Mutating a minibinder against a DUF2147 domain-containing protein

The target was a DUF2147 domain-containing protein from Aestuariivirga.

Target sequence: MLFRSVLSAAAFLALAAPALADDAPNMVGKWVGMVDSAVMVGNTPDRNAEPGKKITFATETLQFTFDIKEQVGARFGGEMVAPKRSETLIGHLYPDNKSGMMLDDDGQYFFNLSDANTMQLCYDHSKPDSKVIACWTAKRAQ

Starting binder sequence: SLSEEIRKVAEQLASGKMTPFEALFGLQYLRALLEELDASDDDGDVSEEEREELRRLAEEVIAEYDAARQ

Here is the predicted structure of the unmutated complex.
Amino acid sequence: MLFRSVLSAAAFLALAAPALADDAPNMVGKWVGMVDSAVMVGNTPDRNAEPGKKITFATETLQFTFDIKEQVGARFGGEMVAPKRSETLIGHLYPDNKSGMMLDDDGQYFFNLSDANTMQLCYDHSKPDSKVIACWTAKRAQ
Amino acid sequence: SLSEEIRKVAEQLASGKMTPFEALFGLQYLRALLEELDASDDDGDVSEEEREELRRLAEEVIAEYDAARQ
């Protein structure tokens, strides 16, 4: 009788271990990409445009770095770094452990991991007089 | 004026106070202002010395952002 009870408890504990195999991917580290595709409506610097109405397509590029410093399960945080500026960044993976969201000071990101080192993402920002959408690829820095 | 606008945008870009997307479109606008400056060289409102200074100022700021990308 005692041997059957002990074996059942041991088997139950072994079944609890598979949850570790489905742990969230490690997001910690630097992810670097060039923003090269953006569209905006808003406070355009065009002196001849009515504010808030002109659609502008980006022709410039900027490097963005997500410097993710800490993670607790599917939740992570760090900094978004661009030339001359950094902003606190927080993120959360979806239950699929492949896609998720991030937030900085004034907008949000939707991303998916195409592999362990590659993030496809879009940024959006929407206010009454200002809208931005941008999409690019970030790769884990070595 | 064109000269005032170039100085203003270049200063804003250099300050580090623009958001990253403000800077992205600010660089694009600054290049367009430089093209307008070059196209207005028969306009007579801006001396050649000031034109050269404005171009140098703008190009220095653009180079700062280009260097940060490398």

All structures and outcomes here came from computational prediction, so they are plausible estimates rather than measurements.

The first mutant combined p.Leu24Ile and p.Glu36Arg, both in the binder's second helix, and ranked about level with the starting design, which remained the current lead. Ile24 kept leucine's contacts with target Glu60 and Leu62 but exchanged Ala58 and Thr61 for Val35. Arg36 gave up the salt bridge to target Arg47 and found no stable partner, suggesting that this bridge was dispensable.

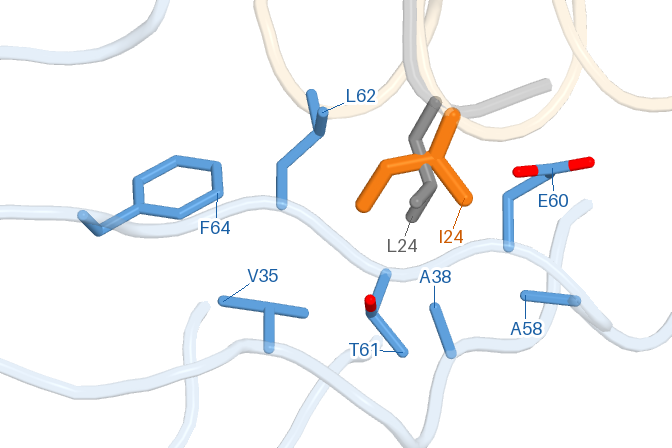
Close-up of p.Leu24Ile near Val35, Glu60 and Leu62, with the old side chain gray, the new one orange and target residues blue. Here and below, any dashes link polar atoms that lie close in one sampled model; the text goes by what most predictions agree on, which may be fewer bonds.

The pair p.Phe21Arg and p.Ala23Ile, also in helix 2, ranked far lower than the current lead. Phe21 had rested on a hydrophobic strand surface formed by target Val35, Phe64, Tyr123, Val132, Ala134 and Trp136, while Ala23 only grazed Leu62. The mutant could not be placed reliably. Burying a charge on that surface was the likeliest problem, though the bulkier Ile23 may have contributed.

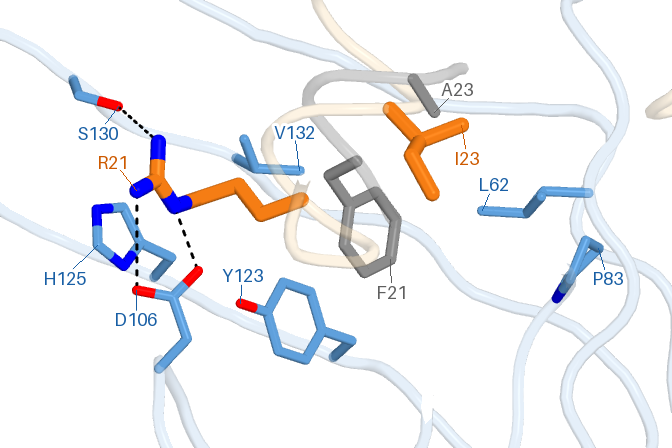
The p.Phe21Arg and p.Ala23Ile mutations with target Leu62, Tyr123, His125 and Val132.

Next came p.Phe21His with p.Tyr65Glu, a mutant far inferior by the score. No dependable binding mode emerged. Histidine put a smaller, polar ring in place of Phe21, and glutamate removed the helix 3 aromatic that had lain against target Leu62, Pro83 and Lys84. Either change could have cost hydrophobic packing.

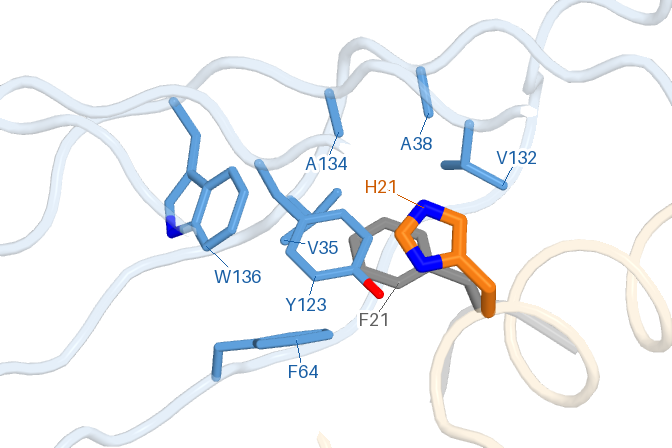
The p.Phe21His mutation, overlaid on the earlier design's pose, with target Val35, Phe64, Tyr123 and Trp136.

When p.Phe21His was paired with p.Ala14Tyr, the mutant ranked worse than the current lead. Ala14, in helix 1, had only brushed target Lys84. The pose was again uncertain, this time with Tyr65 intact, which strengthened the suspicion that histidine suited the hydrophobic patch poorly without clearing Tyr14 of blame.

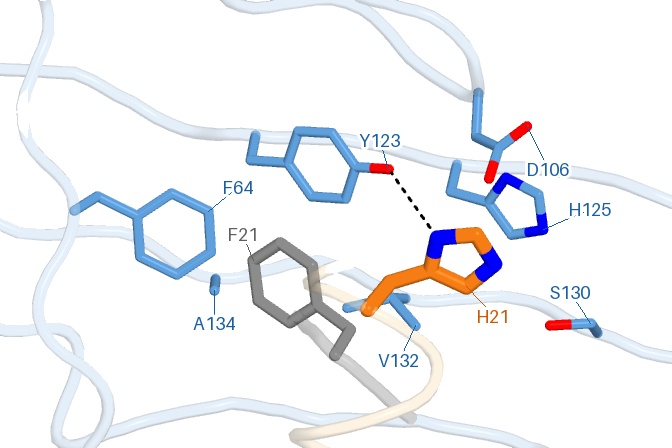
The p.Phe21His mutation with target Phe64, Tyr123, His125 and Val132.

A mutant carrying p.Glu5Met and p.Phe21Tyr ranked lower. In helix 1, residue 5 moved from target Arg47 to Pro45. Tyr21 kept most of phenylalanine's partners but lost Val35, and its hydroxyl may have been awkward in such nonpolar surroundings. New contacts elsewhere, including a hydrogen bond from the binder's Lys17 backbone to target Arg85, evidently did not compensate.

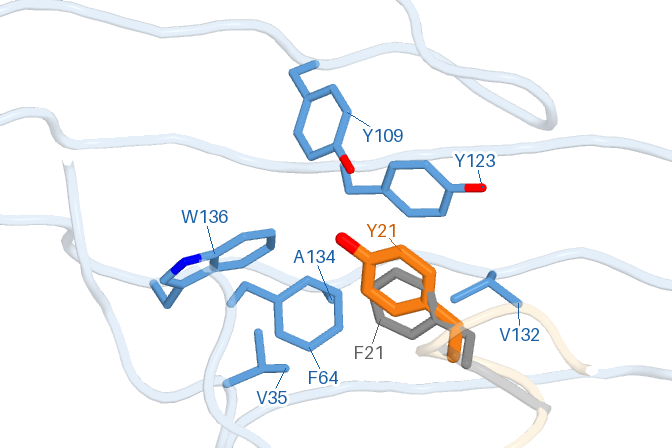
The p.Phe21Tyr mutation with target Val35, Phe64, Tyr123 and Trp136.

Together, p.Gln28Leu and p.Arg31Ile in helix 2 were inferior by the score. Gln28 had hydrogen bonded to target Thr59 and to the backbone of Phe57 and Thr59, while Arg31 had formed a salt bridge with Glu60. Hydrophobic side chains can supply neither interaction, which plausibly explained why the model found no convincing placement.

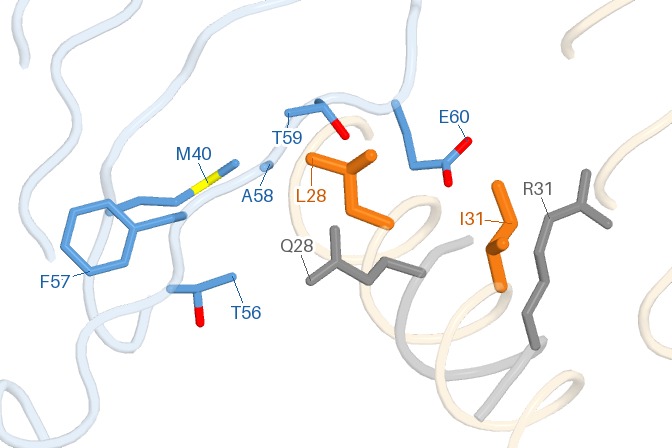
The p.Gln28Leu and p.Arg31Ile mutations with target Phe57, Thr59 and Glu60.

With p.Phe21Met and p.Tyr65Ile, the design ranked worse. Flexible, nonpolar Met21 reached the same target residues as phenylalanine. Ile65, however, lost Pro83 and Lys84 and scarcely reached Leu62, and the binder's neighboring Glu64 stopped packing against Lys84. The Lys17 bond to target Arg85 appeared here too. The contacts pointed more toward the loss of tyrosine, although neither mutation was tested alone.

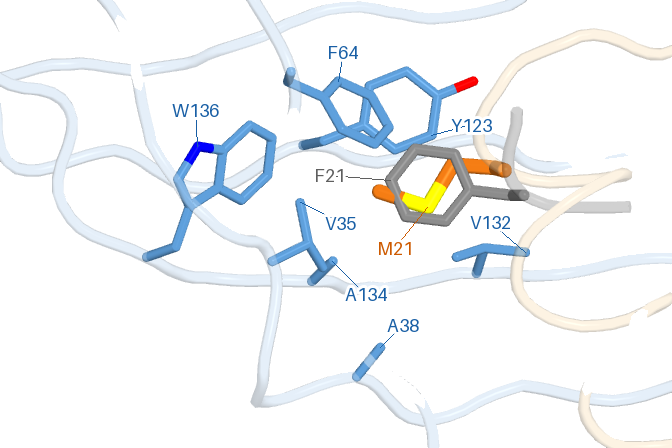
The p.Phe21Met mutation with target Val35, Phe64, Tyr123 and Trp136.

The combination of p.Leu24Glu and p.Arg31Tyr ranked far below the current lead. Leu24 had fitted against target Ala58, Glu60, Thr61 and Leu62. The mutations placed a negative charge near Glu60 while removing the positive charge that had paired with it. The pose was unreliable, so electrostatic mismatch remained an inference.

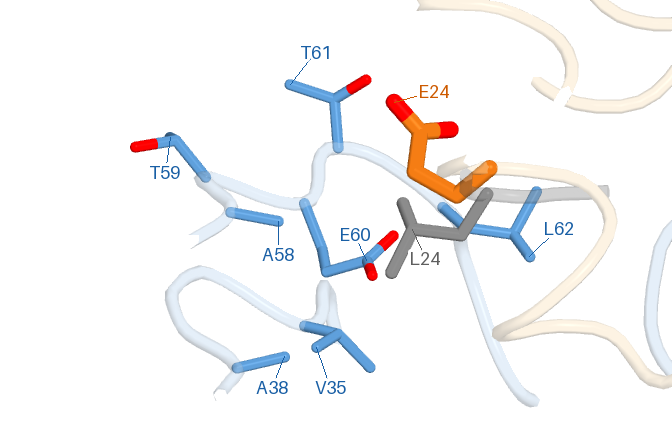
The p.Leu24Glu mutation with target Ala58, Glu60, Thr61 and Leu62.

Another helix 2 mutant, p.Leu24Phe with p.Leu33Val, ranked lower. It also lacked a trustworthy pose. Phenylalanine may have been too large for leucine's place beside target Leu62. Leu33 had hardly touched target Arg47, but valine is a poorer helix former and could have disturbed the binder itself.

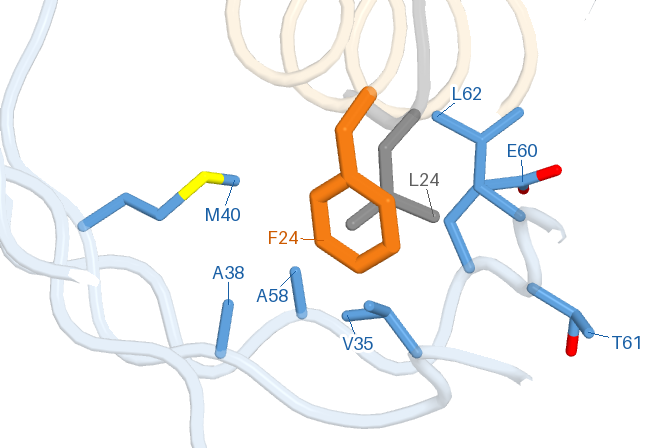
The p.Leu24Phe mutation with target Val35, Ala58, Glu60 and Leu62.

Introducing p.Leu24Val and p.Arg31Pro made the design far inferior by the score. Its placement was uncertain. Valine shortened the side chain facing target Leu62, while proline removed the salt bridge to Glu60 and, lacking a backbone amide hydrogen, probably disrupted helix 2.

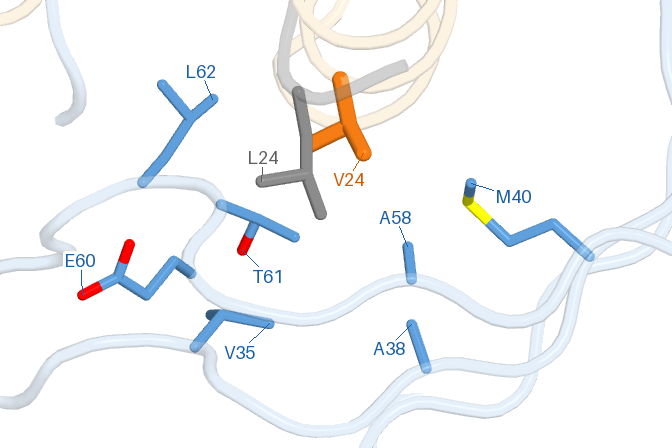
The p.Leu24Val mutation with target Ala58, Glu60, Thr61 and Leu62.

The mutant with p.Leu33Val and p.Tyr65Leu ranked much worse. No credible pose was available to interpret. Like glutamate and isoleucine before it, leucine may have been unable to replace the broad tyrosine ring against target Leu62, Pro83 and Lys84. Val33 had also appeared in an earlier lower-ranking mutant, so it stayed under suspicion.

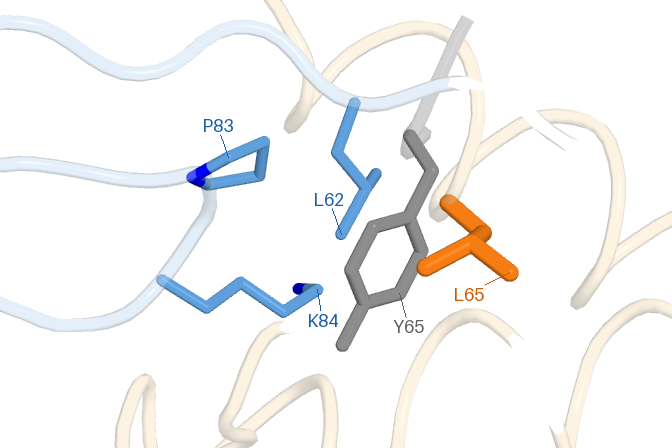
The p.Tyr65Leu mutation, overlaid on the earlier design's pose, with target Leu62, Pro83 and Lys84.

Combining p.Thr19Val and p.Arg69Gln gave a mutant that ranked higher and became the current lead. In the loop before helix 2, Val19 packed against target Asp106, which threonine had only skimmed. Near the end of helix 3, Arg69 had touched target Met34 and hydrogen bonded to Thr61; Gln69 instead lay against Leu62 and Gln63 and bonded to the Gln63 backbone. Its amide seemed well suited to that strand.

Elsewhere, binder Phe21 gained target Tyr109 and Glu22 gained His125. The Lys17 bond to Arg85 also formed, but having occurred in lower-ranking mutants, it was not sufficient by itself.

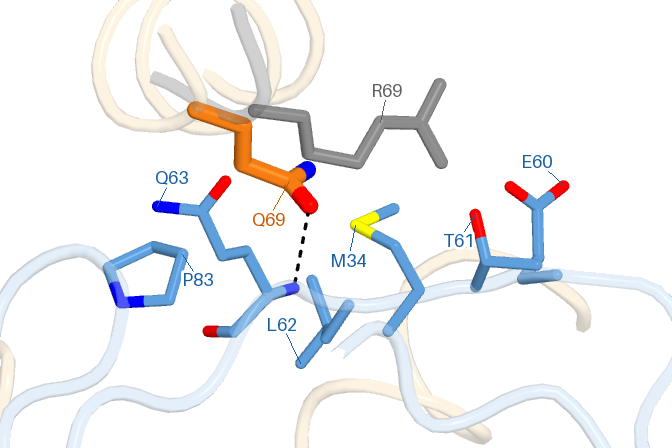
The p.Arg69Gln mutation with target Met34, Thr61, Leu62 and Gln63.

On this new background, p.Pro20Leu and p.Phe25Tyr in helix 2 ranked worse. Leu20 kept target Phe64 and Ala82 but exchanged Arg85 for Leu62. Tyr25 kept Met40 and Thr56 and gained Pro45, while losing Ala38, Val39, Phe57 and Ala58. Binder Glu22 also lost target His125 and its hydrogen bond to Ser130. The larger side chains may have shifted the start of the helix, where proline is a natural fit.

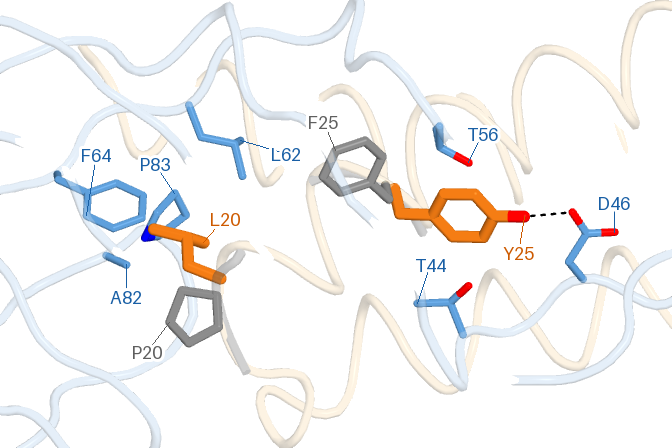
The p.Phe25Tyr and p.Pro20Leu mutations with target Thr56, Leu62, Phe64 and Ala82.

The mutant bearing p.Phe21Ile and p.Glu22Asp was superior by the score and took over as the current lead. Ile21 held target Val35, Phe64 and Tyr123 and picked up Val132, giving up Tyr109, Ala134 and Trp136. The shorter Asp22 left Met40, His125 and Ser130 to hydrogen bond with target Asn43. Binder Pro20 gained Glu87, while Phe25 lost Phe57. A compact hydrophobic side chain may have seated the helix better, but either mutation could have driven the gain.

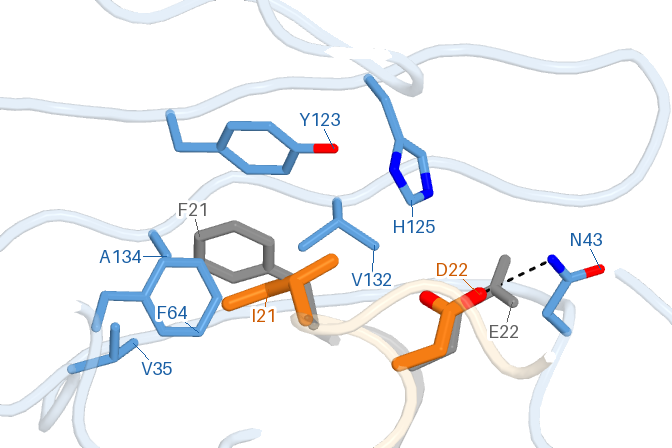
The p.Phe21Ile and p.Glu22Asp mutations with target Val35, Asn43, Phe64 and Tyr123.

The reversion p.Ile21Phe, together with p.Gln69Asn, ranked lower than the current lead. Phe21 spread onto target Ala38, Ala134 and Trp136, and Asn69 kept glutamine's contacts while adding a bond to the Thr61 backbone. However, the binder lost the links from Lys17 to Arg85, Pro20 to Glu87 and Asp22 to Asn43. The local gains apparently came at the expense of the surrounding fit.

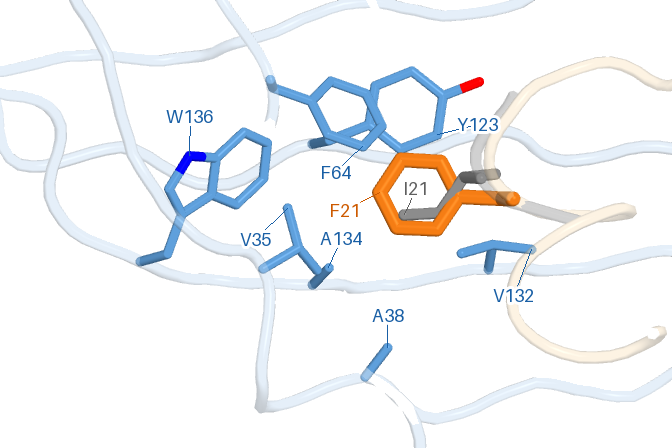
The p.Ile21Phe mutation with target Val35, Phe64, Tyr123 and Trp136.

With p.Ala14Leu and p.Ile21Pro, the mutant ranked far worse. Leu14, like alanine, only grazed target Lys84. Pro21 still reached the hydrophobic patch, and binder Val19 gained Phe64, Met80 and Tyr123. Meanwhile, Pro20 lost target Met80 and Ala82, and Lys17 lost Arg85. Consecutive prolines may have reshaped the start of helix 2, though the contacts did not fully explain so large a drop.

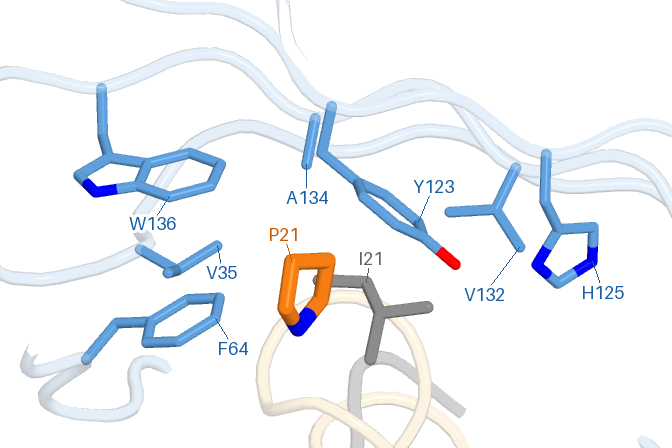
The p.Ile21Pro mutation with target Val35, Phe64, Tyr123 and Trp136.

The pair p.Phe25Gln and p.Arg31Lys ranked better and was carried forward. Gln25 gave up phenylalanine's packing on target Ala38, Val39 and Ala58, but kept Met40 and Thr56 and added a hydrogen bond to Thr56. An amide plausibly suited this partly polar edge. Lys31 preserved the salt bridge to Glu60. Binder Ala23 gained target Leu62 and Gln69 bonded to the Thr61 backbone, while Asp22 lost its bond to Asn43 and Gln28 its bond to the Phe57 backbone. The two mutations' contributions could not be separated.

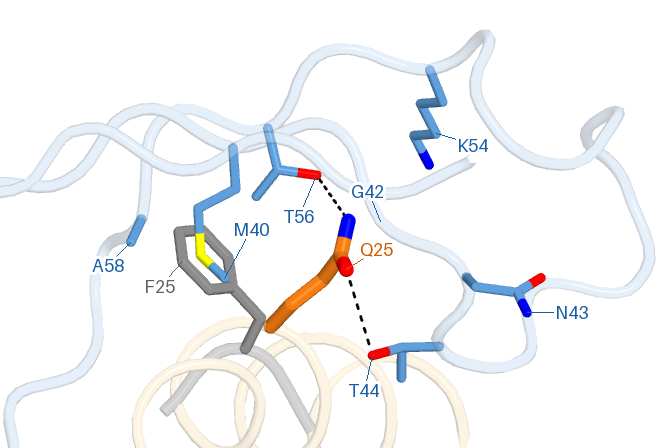
The p.Phe25Gln mutation with target Met40, Thr56 and Ala58.

That mutant was the best overall, ranking far higher than the starting design with a confidently predicted interface. It carried p.Thr19Val, p.Phe21Ile, p.Glu22Asp, p.Phe25Gln, p.Arg31Lys and p.Arg69Gln.

Final binder sequence: SLSEEIRKVAEQLASGKMVPIDALQGLQYLKALLEELDASDDDGDVSEEEREELRRLAEEVIAEYDAAQQ

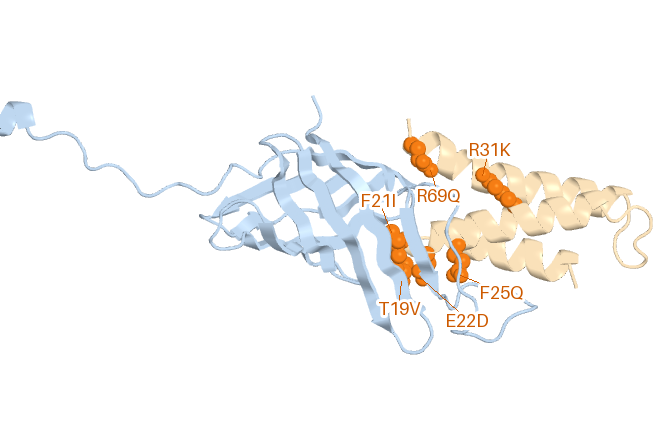
The whole final complex, with the target pale blue, the binder pale orange and side chains that differ from the start as orange spheres.

For this target, the predictions favored a hydrophobic center on binder helix 2: Pro20 against target Phe64, Met80 and Ala82, a compact nonpolar residue such as Ile21 against Val35, Phe64, Tyr123 and Val132, and leucine or perhaps isoleucine at 24 against Leu62. Around that center, they favored glutamines at 25 and 28 to hydrogen bond with target Thr56 and Thr59, and a positive charge at 31 facing Glu60. On helix 3, the preferred residues were aromatic Tyr65 over target Leu62, Pro83 and Lys84, and Gln69 along the Thr61 to Gln63 stretch. Val19 packed against target Asp106, whereas the binder's Glu36 salt bridge to Arg47 looked optional.

The predictions argued against charged or polar residues at 21, an acidic or differently sized residue at 24, new prolines in helix 2, and removing Tyr65 or the charge at 31. Because every mutant carried two mutations, these preferences remained inferences about combinations, and extra contacts alone were no guarantee of a higher rank.